# Side-chain recognition between a minibinder and NusB

The starting design is a helical minibinder of 63 residues, modelled with its second and third helices against a helical face of the transcription antitermination protein NusB.

Target sequence: MRWSSREPAVTATRRRSGRRHRGRELALRVLFELEGSAKDPEKTLLYQADDMGAAADVLAFARSLVWGTLRQLDTIEASISAASVHWRLEEIGKVERAVLRLGGYELLFEPSVPAAVVIDESVELAKAYAGGEAAGYVNGVLGHIAEQQRVGRAAQ

Starting design: MSLSEKEQKKIFVKGFEKYKKEQEKKGKPLTVESLNDYLHEKEGKPKIFTLNFLDLARELVKQ

A model of the two together, with the target as the first chain:
């Protein structure tokens, strides 16, 4: 049976997607501010969330992303370096580094999130924050990491 | 961008003043988020622009 009131489910799904995007944006801002600083990650999360007017669920999602990224940073950076065949990590822009770290975390440690979603969200953030050249670079690097993950899983 | 940080800061402050006038006309509060959105959408700045002046943005919106 079909009913015309399925719009609420679609709207709710899109609103969750929008909140996940805002959560990734909040996480990006936090990782950007933390790089090269001695600032406390949790205090930075709360202050950035306040700047953005972030809802509690947006903050909770961003918190999990930030702490997950920080706990796995060495592994994530190794994957980024391997995928960035022409550039060392310190030679790319600060926005690109933050986006790659965040997207790299999700690709490597959040297998339930489709790789296409992670890459699309990451490219959109890179474009908004640093422009089309950054977006292209992020797309290439995260795409390579995603392909390596696919090949590694298939070999098992 | 080849502009000095001092020149970029002047541009940021001028953009804030335009944003402030628009928010006051609409009766809307000053927030870092809406300032960043304004500079991005109306002034064509990448969103990093406000993050490069985040401490100043935080001070200005409290006035």
């Amino acid at each position: 049976m079909r009913w015309s009131s399925r719009e609420p489910a679609v709207t709710a799904t899109r609103r969750r997607s929008g909140r996940r995007h805002r959560g990734r944006e909040l996480a990006l801002r936090v990782l950007f501010e933390l790089e090269g600083s001695a600032k406390d990650p949790e205090k930075t999360l709360l202050y950035q969330a306040d700047d953005m007017g972030a809802a509690a669920d947006v903050l909770a999602f961003a918190r999990s992303l930030v702490w997950g990224t920080l706990r796995q940073l060495d592994t994530i950076e190794a994957s980024i370096s391997a995928a960035s065949v022409h550039w060392r990590l310190e030679e790319i822009g600060k926005v690109e580094r933050a986006v790659l770290r965040l997207g790299g975390y999700e690709l490597l440690f959040e297998p339930s999130v489709p790789a296409a979603v992670v890459i699309d969200e990451s490219v959109e953030l890179a474009k908004a924050y640093a422009g089309g050249e950054a977006a292209g670079y992020v797309n290439g690097v995260l795409g390579h990491i995603a392909e390596q993950q696919r090949v590694g899983r298939a070999a098992q | 961008m080849s502009l000095s940080e001092k020149e970029q800061k002047k541009i940021f402050v001028k953009g804030f003043e335009k944003y402030k006038k628009e928010q006051e006309k609409k009766g809307k509060p000053l927030t870092v988020e809406s300032l960043n959105d304004y500079l991005h959408e109306k002034e064509g700045k990448p969103k990093i622009f406000t993050l490069n002046f985040l401490d100043l943005a935080r001070e200005l919106v409290k006035q």

From binder helix 3, Ile48 and Leu51 rest on a hydrophobic patch around target Phe32 and Tyr129, while the backbones of Lys47 and Ile48 hydrogen-bond to those of target Ala128 and Tyr129. Salt bridges join binder Lys47 to target Glu25, and binder Arg58 to target Glu33 and Asp51. On helix 2, the binder's own Glu33 pairs with target Arg22, and its Val32 lies against target Asp51.

All structures and outcomes here are computed predictions, not measurements. Each round makes one or two replacements in the running best, initially the starting design.

## Round 1: E5K and T50P

With E5K and T50P, binding is predicted to be impaired. Neither Glu5, on binder helix 1, nor Thr50, on helix 3, keeps a steady contact with NusB, yet the variant cannot be placed reliably. Lost side-chain contacts do not explain this. Proline may distort the helix that carries much of the interface, although its effect is not separated from the charge reversal. Neither replacement is kept.

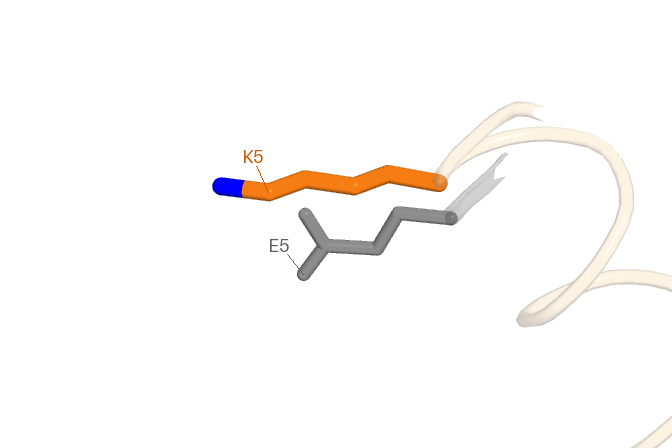
E5K overlaid on the earlier pose, with the old side chain gray and the new one orange; target residues, blue in other close-ups, are too distant to appear. These views use one predicted model apiece and draw its polar contacts as dashes; a bond that most other predictions lack is treated as absent in the text.

## Round 2: V32K and K47L

Relative to the running best, V32K with K47L is likely detrimental to predicted binding. Binder Lys47 ordinarily pairs with target Glu25 and lies along Ala128 and Tyr129, and leucine cannot supply its charge. A lysine in place of binder Val32 might attract target Asp51, but no dependable arrangement emerges to show this. Both replacements are dropped.

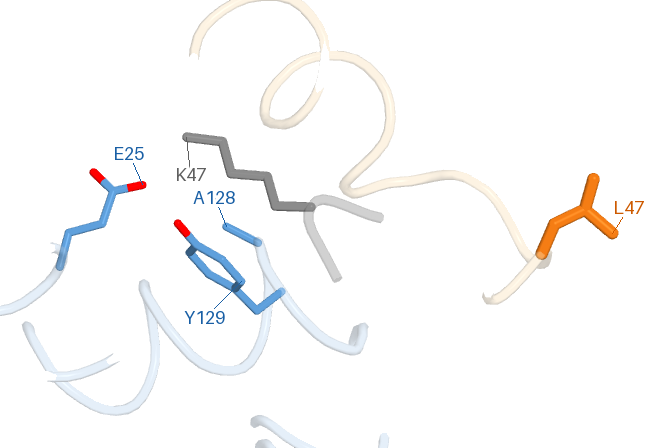
K47L on the earlier pose, with target Glu25, Ala128 and Tyr129.

## Round 3: E33L and L54F

For E33L with L54F, the prediction is a probable impairment. Leucine removes the carboxylate through which binder Glu33 pairs with target Arg22. Phenylalanine adds a rigid ring where binder Leu54 only grazes the polar target residues Glu33, Gln48 and Asp51. Either change could account for the variant's uncertain placement, and it is set aside.

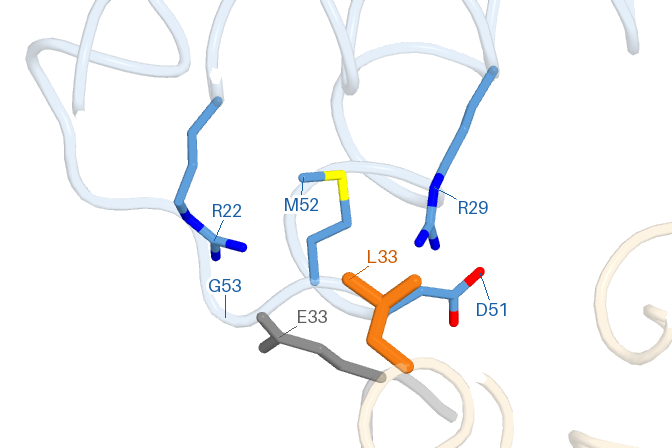
E33L on the earlier pose, with target Arg22, Arg29, Asp51, Met52 and Gly53.

## Round 4: V32H and R58N

The variant carrying V32H and R58N is predicted to associate less readily than the running best. Binder Arg58 bridges target Glu33 and Asp51 and leans on Tyr47, whereas asparagine is short and uncharged. Histidine also puts a larger, polar ring in place of binder Val32, beside target Asp51. No clear binding mode remains, the blame cannot be divided, and neither is retained.

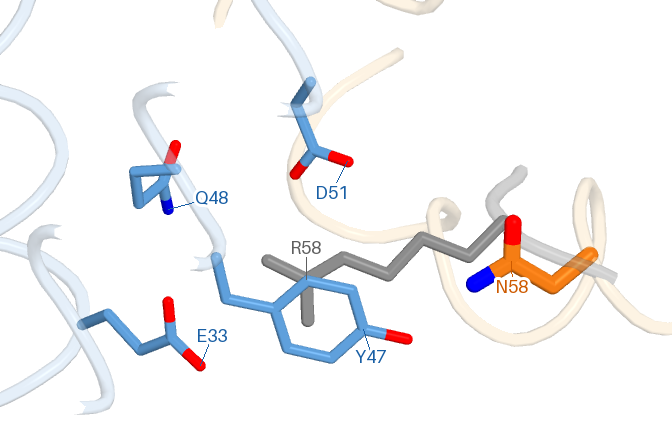
R58N on the earlier pose, with target Glu33, Tyr47, Gln48 and Asp51.

## Round 5: L54M

Predicted binding is roughly preserved under L54M. Like the leucine before it, binder Met54 only brushes target Glu33, Gln48 and Asp51, which suggests a peripheral site that accepts a flexible chain of similar size. The backbone hydrogen bonds from binder Lys47 and Ile48 to the target disappear in this model, without an evident net cost. The starting design remains the running best.

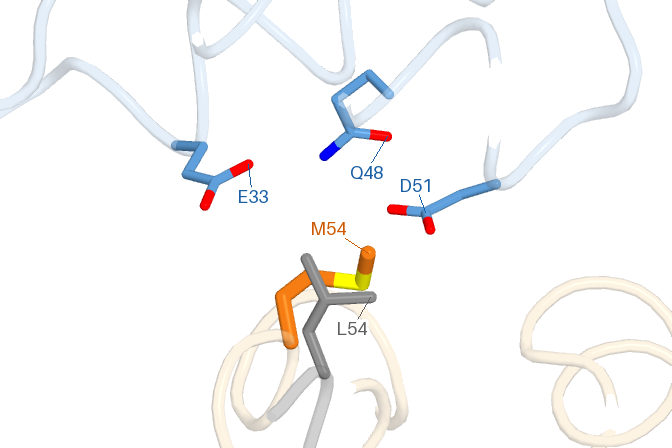
L54M with target Glu33, Gln48 and Asp51.

## Round 6: I48F

I48F is expected to be detrimental to binding. Binder Ile48 fits among target Phe32, Val95 and Tyr129 while its backbone bonds to that of Tyr129. Phenylalanine is also hydrophobic, but leaves the complex poorly defined. Its ring may be too bulky for a site where the two backbones approach closely. The replacement is discarded.

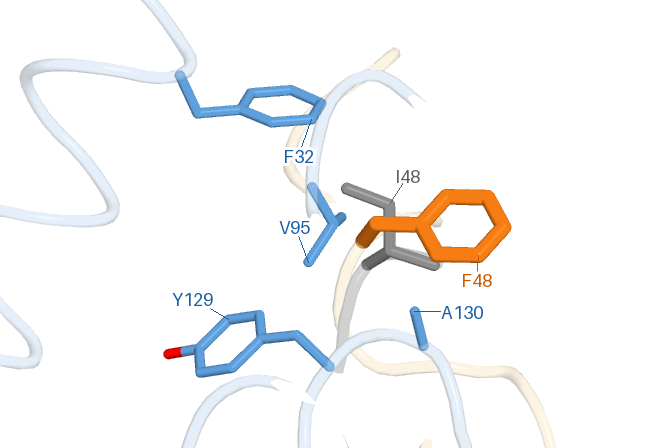
I48F with target Phe32, Val95, Tyr129 and Ala130.

## Round 7: L54Y and R58Y

L54Y with R58Y gives a probable impairment in the model. Two tyrosines replace the light touch of binder Leu54 and the salt bridges of Arg58, and the variant finds no convincing position. The acidic target residues Glu33 and Asp51 plausibly prefer a positive partner, in keeping with round 4, although neither round changes binder Arg58 alone. The pair is dropped.

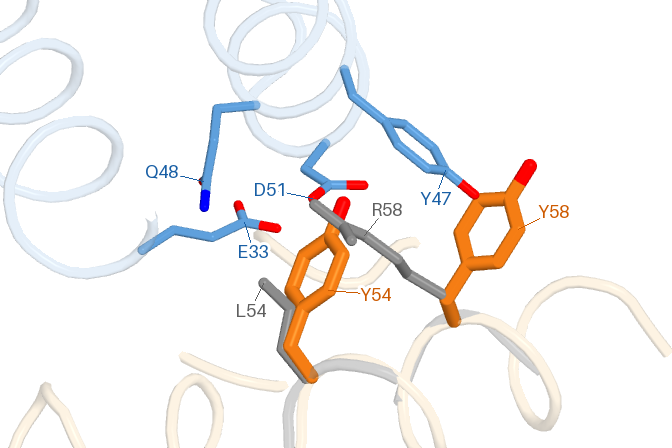
L54Y and R58Y on the earlier pose, with target Glu33, Tyr47, Gln48 and Asp51.

## Round 8: K47I

The K47I variant is predicted to associate less readily than the running best. Binder Lys47 offers both a flexible hydrocarbon stem to target Ala128 and Tyr129 and a charged tip to Glu25. Branched, neutral isoleucine lacks that reach and charge, which may explain why its placement is unreliable. Lysine stays.

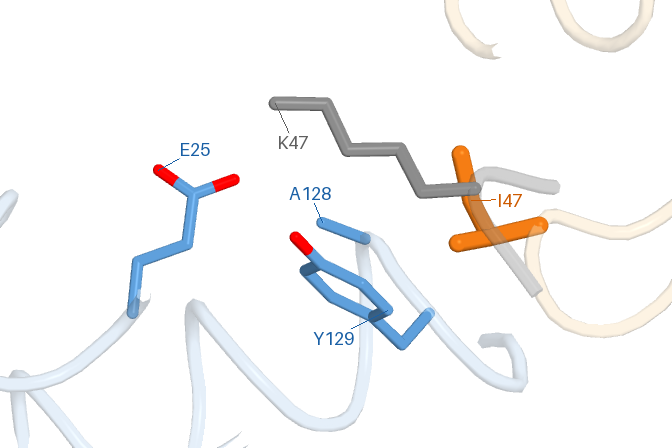
K47I with target Glu25, Ala128 and Tyr129.

## Round 9: N36D

Under N36D, computed binding is impaired. Asn36, on binder helix 2, makes only glancing contact with target Arg29. Aspartate might seem a natural partner for that arginine, yet the variant yields no trustworthy complex. The contacts do not explain the result, and the replacement is not kept.

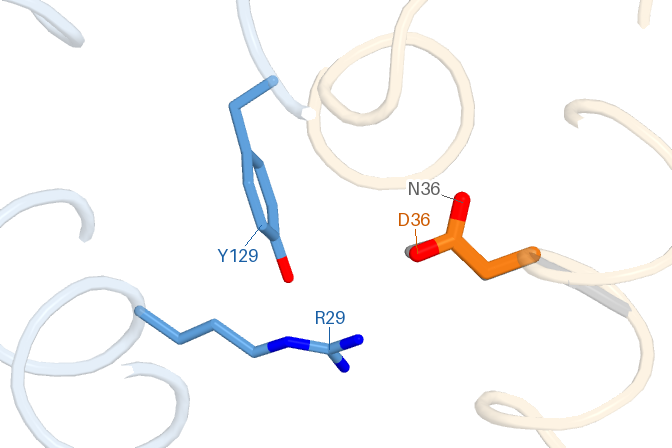
N36D on the earlier pose, with target Arg29 and Tyr129.

## Round 10: K47R and N52A

Together, K47R and N52A are likely detrimental to modelled binding. Arginine retains the charge that binder Lys47 presents to target Glu25, but its broad end group may fit less well. Alanine trims binder Asn52, which just reaches target Phe32. With the binding geometry unresolved, either could be responsible, and both are left behind.

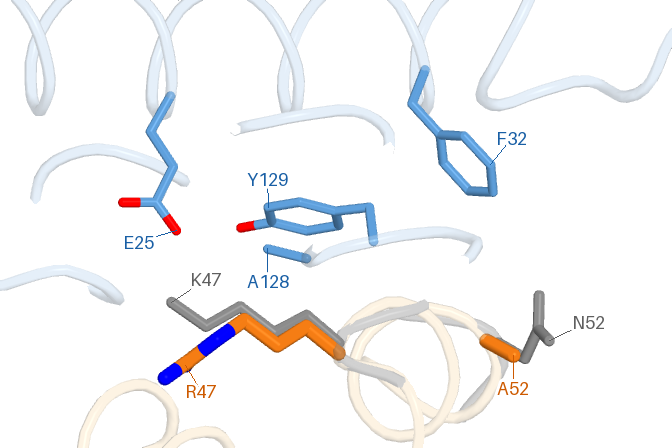
K47R and N52A on the earlier pose, with target Glu25, Phe32, Ala128 and Tyr129.

## Round 11: P46D

The prediction for P46D is a probable impairment. Binder Pro46 sits in the loop before helix 3, skimming target Ala128 and Tyr129. With aspartate there, the binder has no well-defined seat. Proline's rigidity may help align the neighbouring backbone for hydrogen bonding to the target, and it is retained.

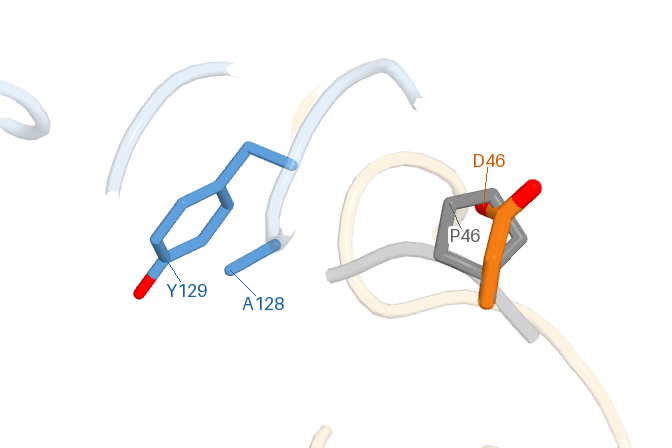
P46D with target Ala128 and Tyr129.

## Round 12: N36M

The N36M variant is predicted to associate more readily than the running best. Where binder Asn36 scarcely reaches target Arg29, methionine lies against it. Arginine has a hydrocarbon stem as well as a charge, so a long nonpolar neighbour may suit it better here than the short asparagine or aspartate. Binder His40 also gains contact with target Ala128, while binder Lys47 comes near the like charge of target Arg29, a possible cost. This variant becomes the running best.

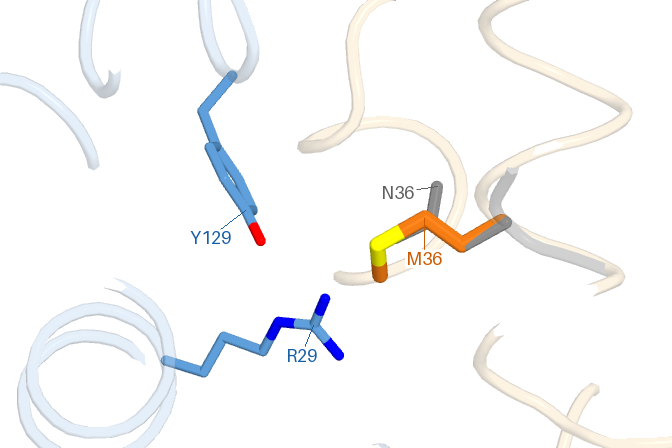
N36M with target Arg29 and Tyr129.

## Round 13: L60K

With L60K, predicted binding is improved. Neither leucine nor lysine at this position, near the end of binder helix 3, holds a steady contact with NusB, so the contacts offer no explanation. An indirect effect on the helix or on overall charge is possible. L60K is carried forward alongside N36M.

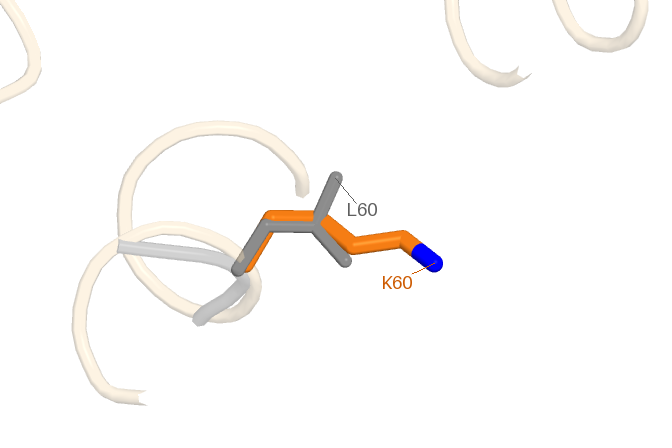
L60K, with no target residue near enough to be drawn.

## Round 14: V32Y

Relative to the running best, V32Y is expected to be strongly detrimental to binding. Compact binder Val32 rests against target Asp51, whereas the tyrosine variant cannot be positioned with confidence. Limited room is a reasonable inference, and it also fits the larger lysine and histidine tried in earlier pairs. Valine stays.

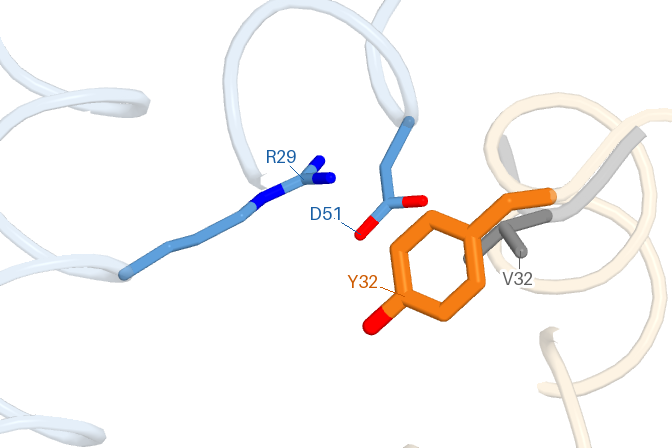
V32Y on the earlier pose, with target Arg29 and Asp51.

## Round 15: E33M

For E33M, the model points to a large impairment. In the running best, binder Glu33 forms salt bridges with target Arg22 and Arg29, touches Met52 and shares a backbone hydrogen bond with Asp51, though it lies near the negative Glu25. Methionine offers similar length without charge, and no reliable complex results. Together with round 3, this suggests that the target arginines need an acidic partner here. The replacement is rejected.

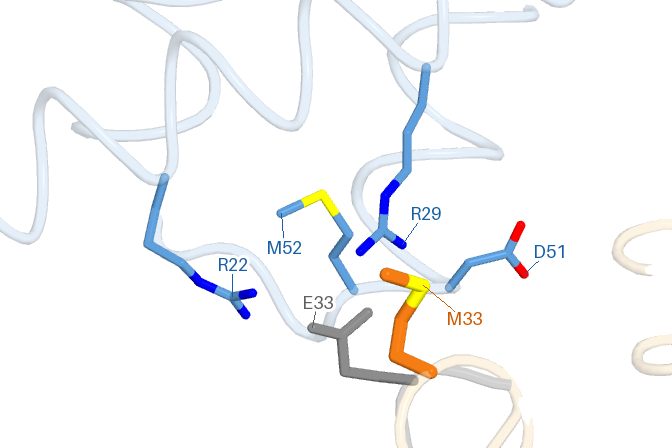
E33M on the earlier pose, with target Arg22, Arg29, Asp51 and Met52.

## Round 16: E33D and I48S

The variant with E33D and I48S is predicted to associate far more readily than the running best. Binder Asp33 keeps the salt bridges to target Arg22 and Arg29 and the contacts with Asp51 and Met52, but the shorter acid no longer sits close to target Glu25. The like-charge approach of binder Lys47 to target Arg29 also disappears.

Binder Ser48 gives up packing against target Val95 and Tyr129, yet still touches Phe32. It preserves the bond between the backbones and adds a hydrogen bond from its hydroxyl to the backbone of target Tyr129. Reduced repulsion and the added bond may both contribute, but neither replacement is tested alone. Both are kept.

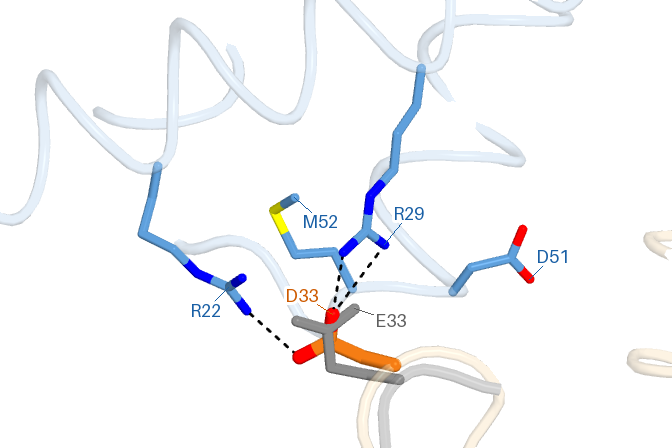
E33D with target Arg22, Arg29, Asp51 and Met52.

## The final design and what NusB asks of a binder

The best design overall carries E33D, N36M, I48S and L60K. Its interface is confidently modelled, and its predicted binding is far better than that of the starting design.

Final design: MSLSEKEQKKIFVKGFEKYKKEQEKKGKPLTVDSLMDYLHEKEGKPKSFTLNFLDLAREKVKQ

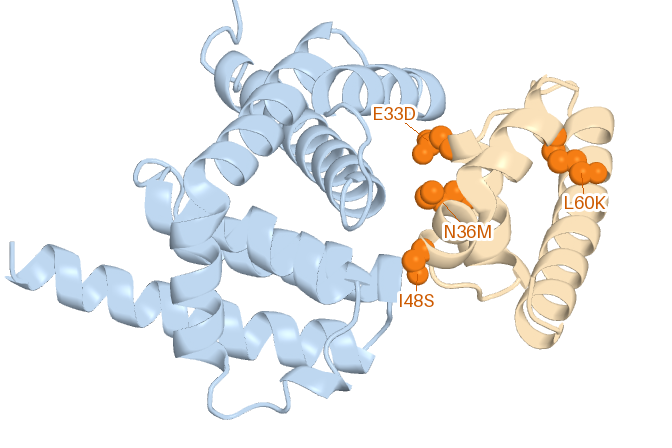
The whole final complex, with the target pale blue, the binder pale orange and the side chains that differ from the start as orange spheres.

On binder helix 2, the predictions favor a compact residue at position 32, an acid at 33 facing target Arg22 and Arg29, and a flexible nonpolar chain at 36 against target Arg29 and Tyr129. In the loop and helix 3, they favor proline at 46 and lysine at 47, the latter paired with target Glu25. The best combination joins a small hydrogen-bonding serine at 48 with aspartate at 33.

Binder Leu51, never varied, covers target Arg29, Phe32 and Tyr129, and binder Arg58, changed only in pairs, keeps a salt bridge to target Asp51. Lysine at binder position 60 is favored without any steady contact.

The predictions argue against bulky rings at binder positions 32 and 48, aspartate at 36 or 46, and loss of charge at 33 or 47. Less certainly, they also discourage neutralizing position 58 or placing proline within helix 3.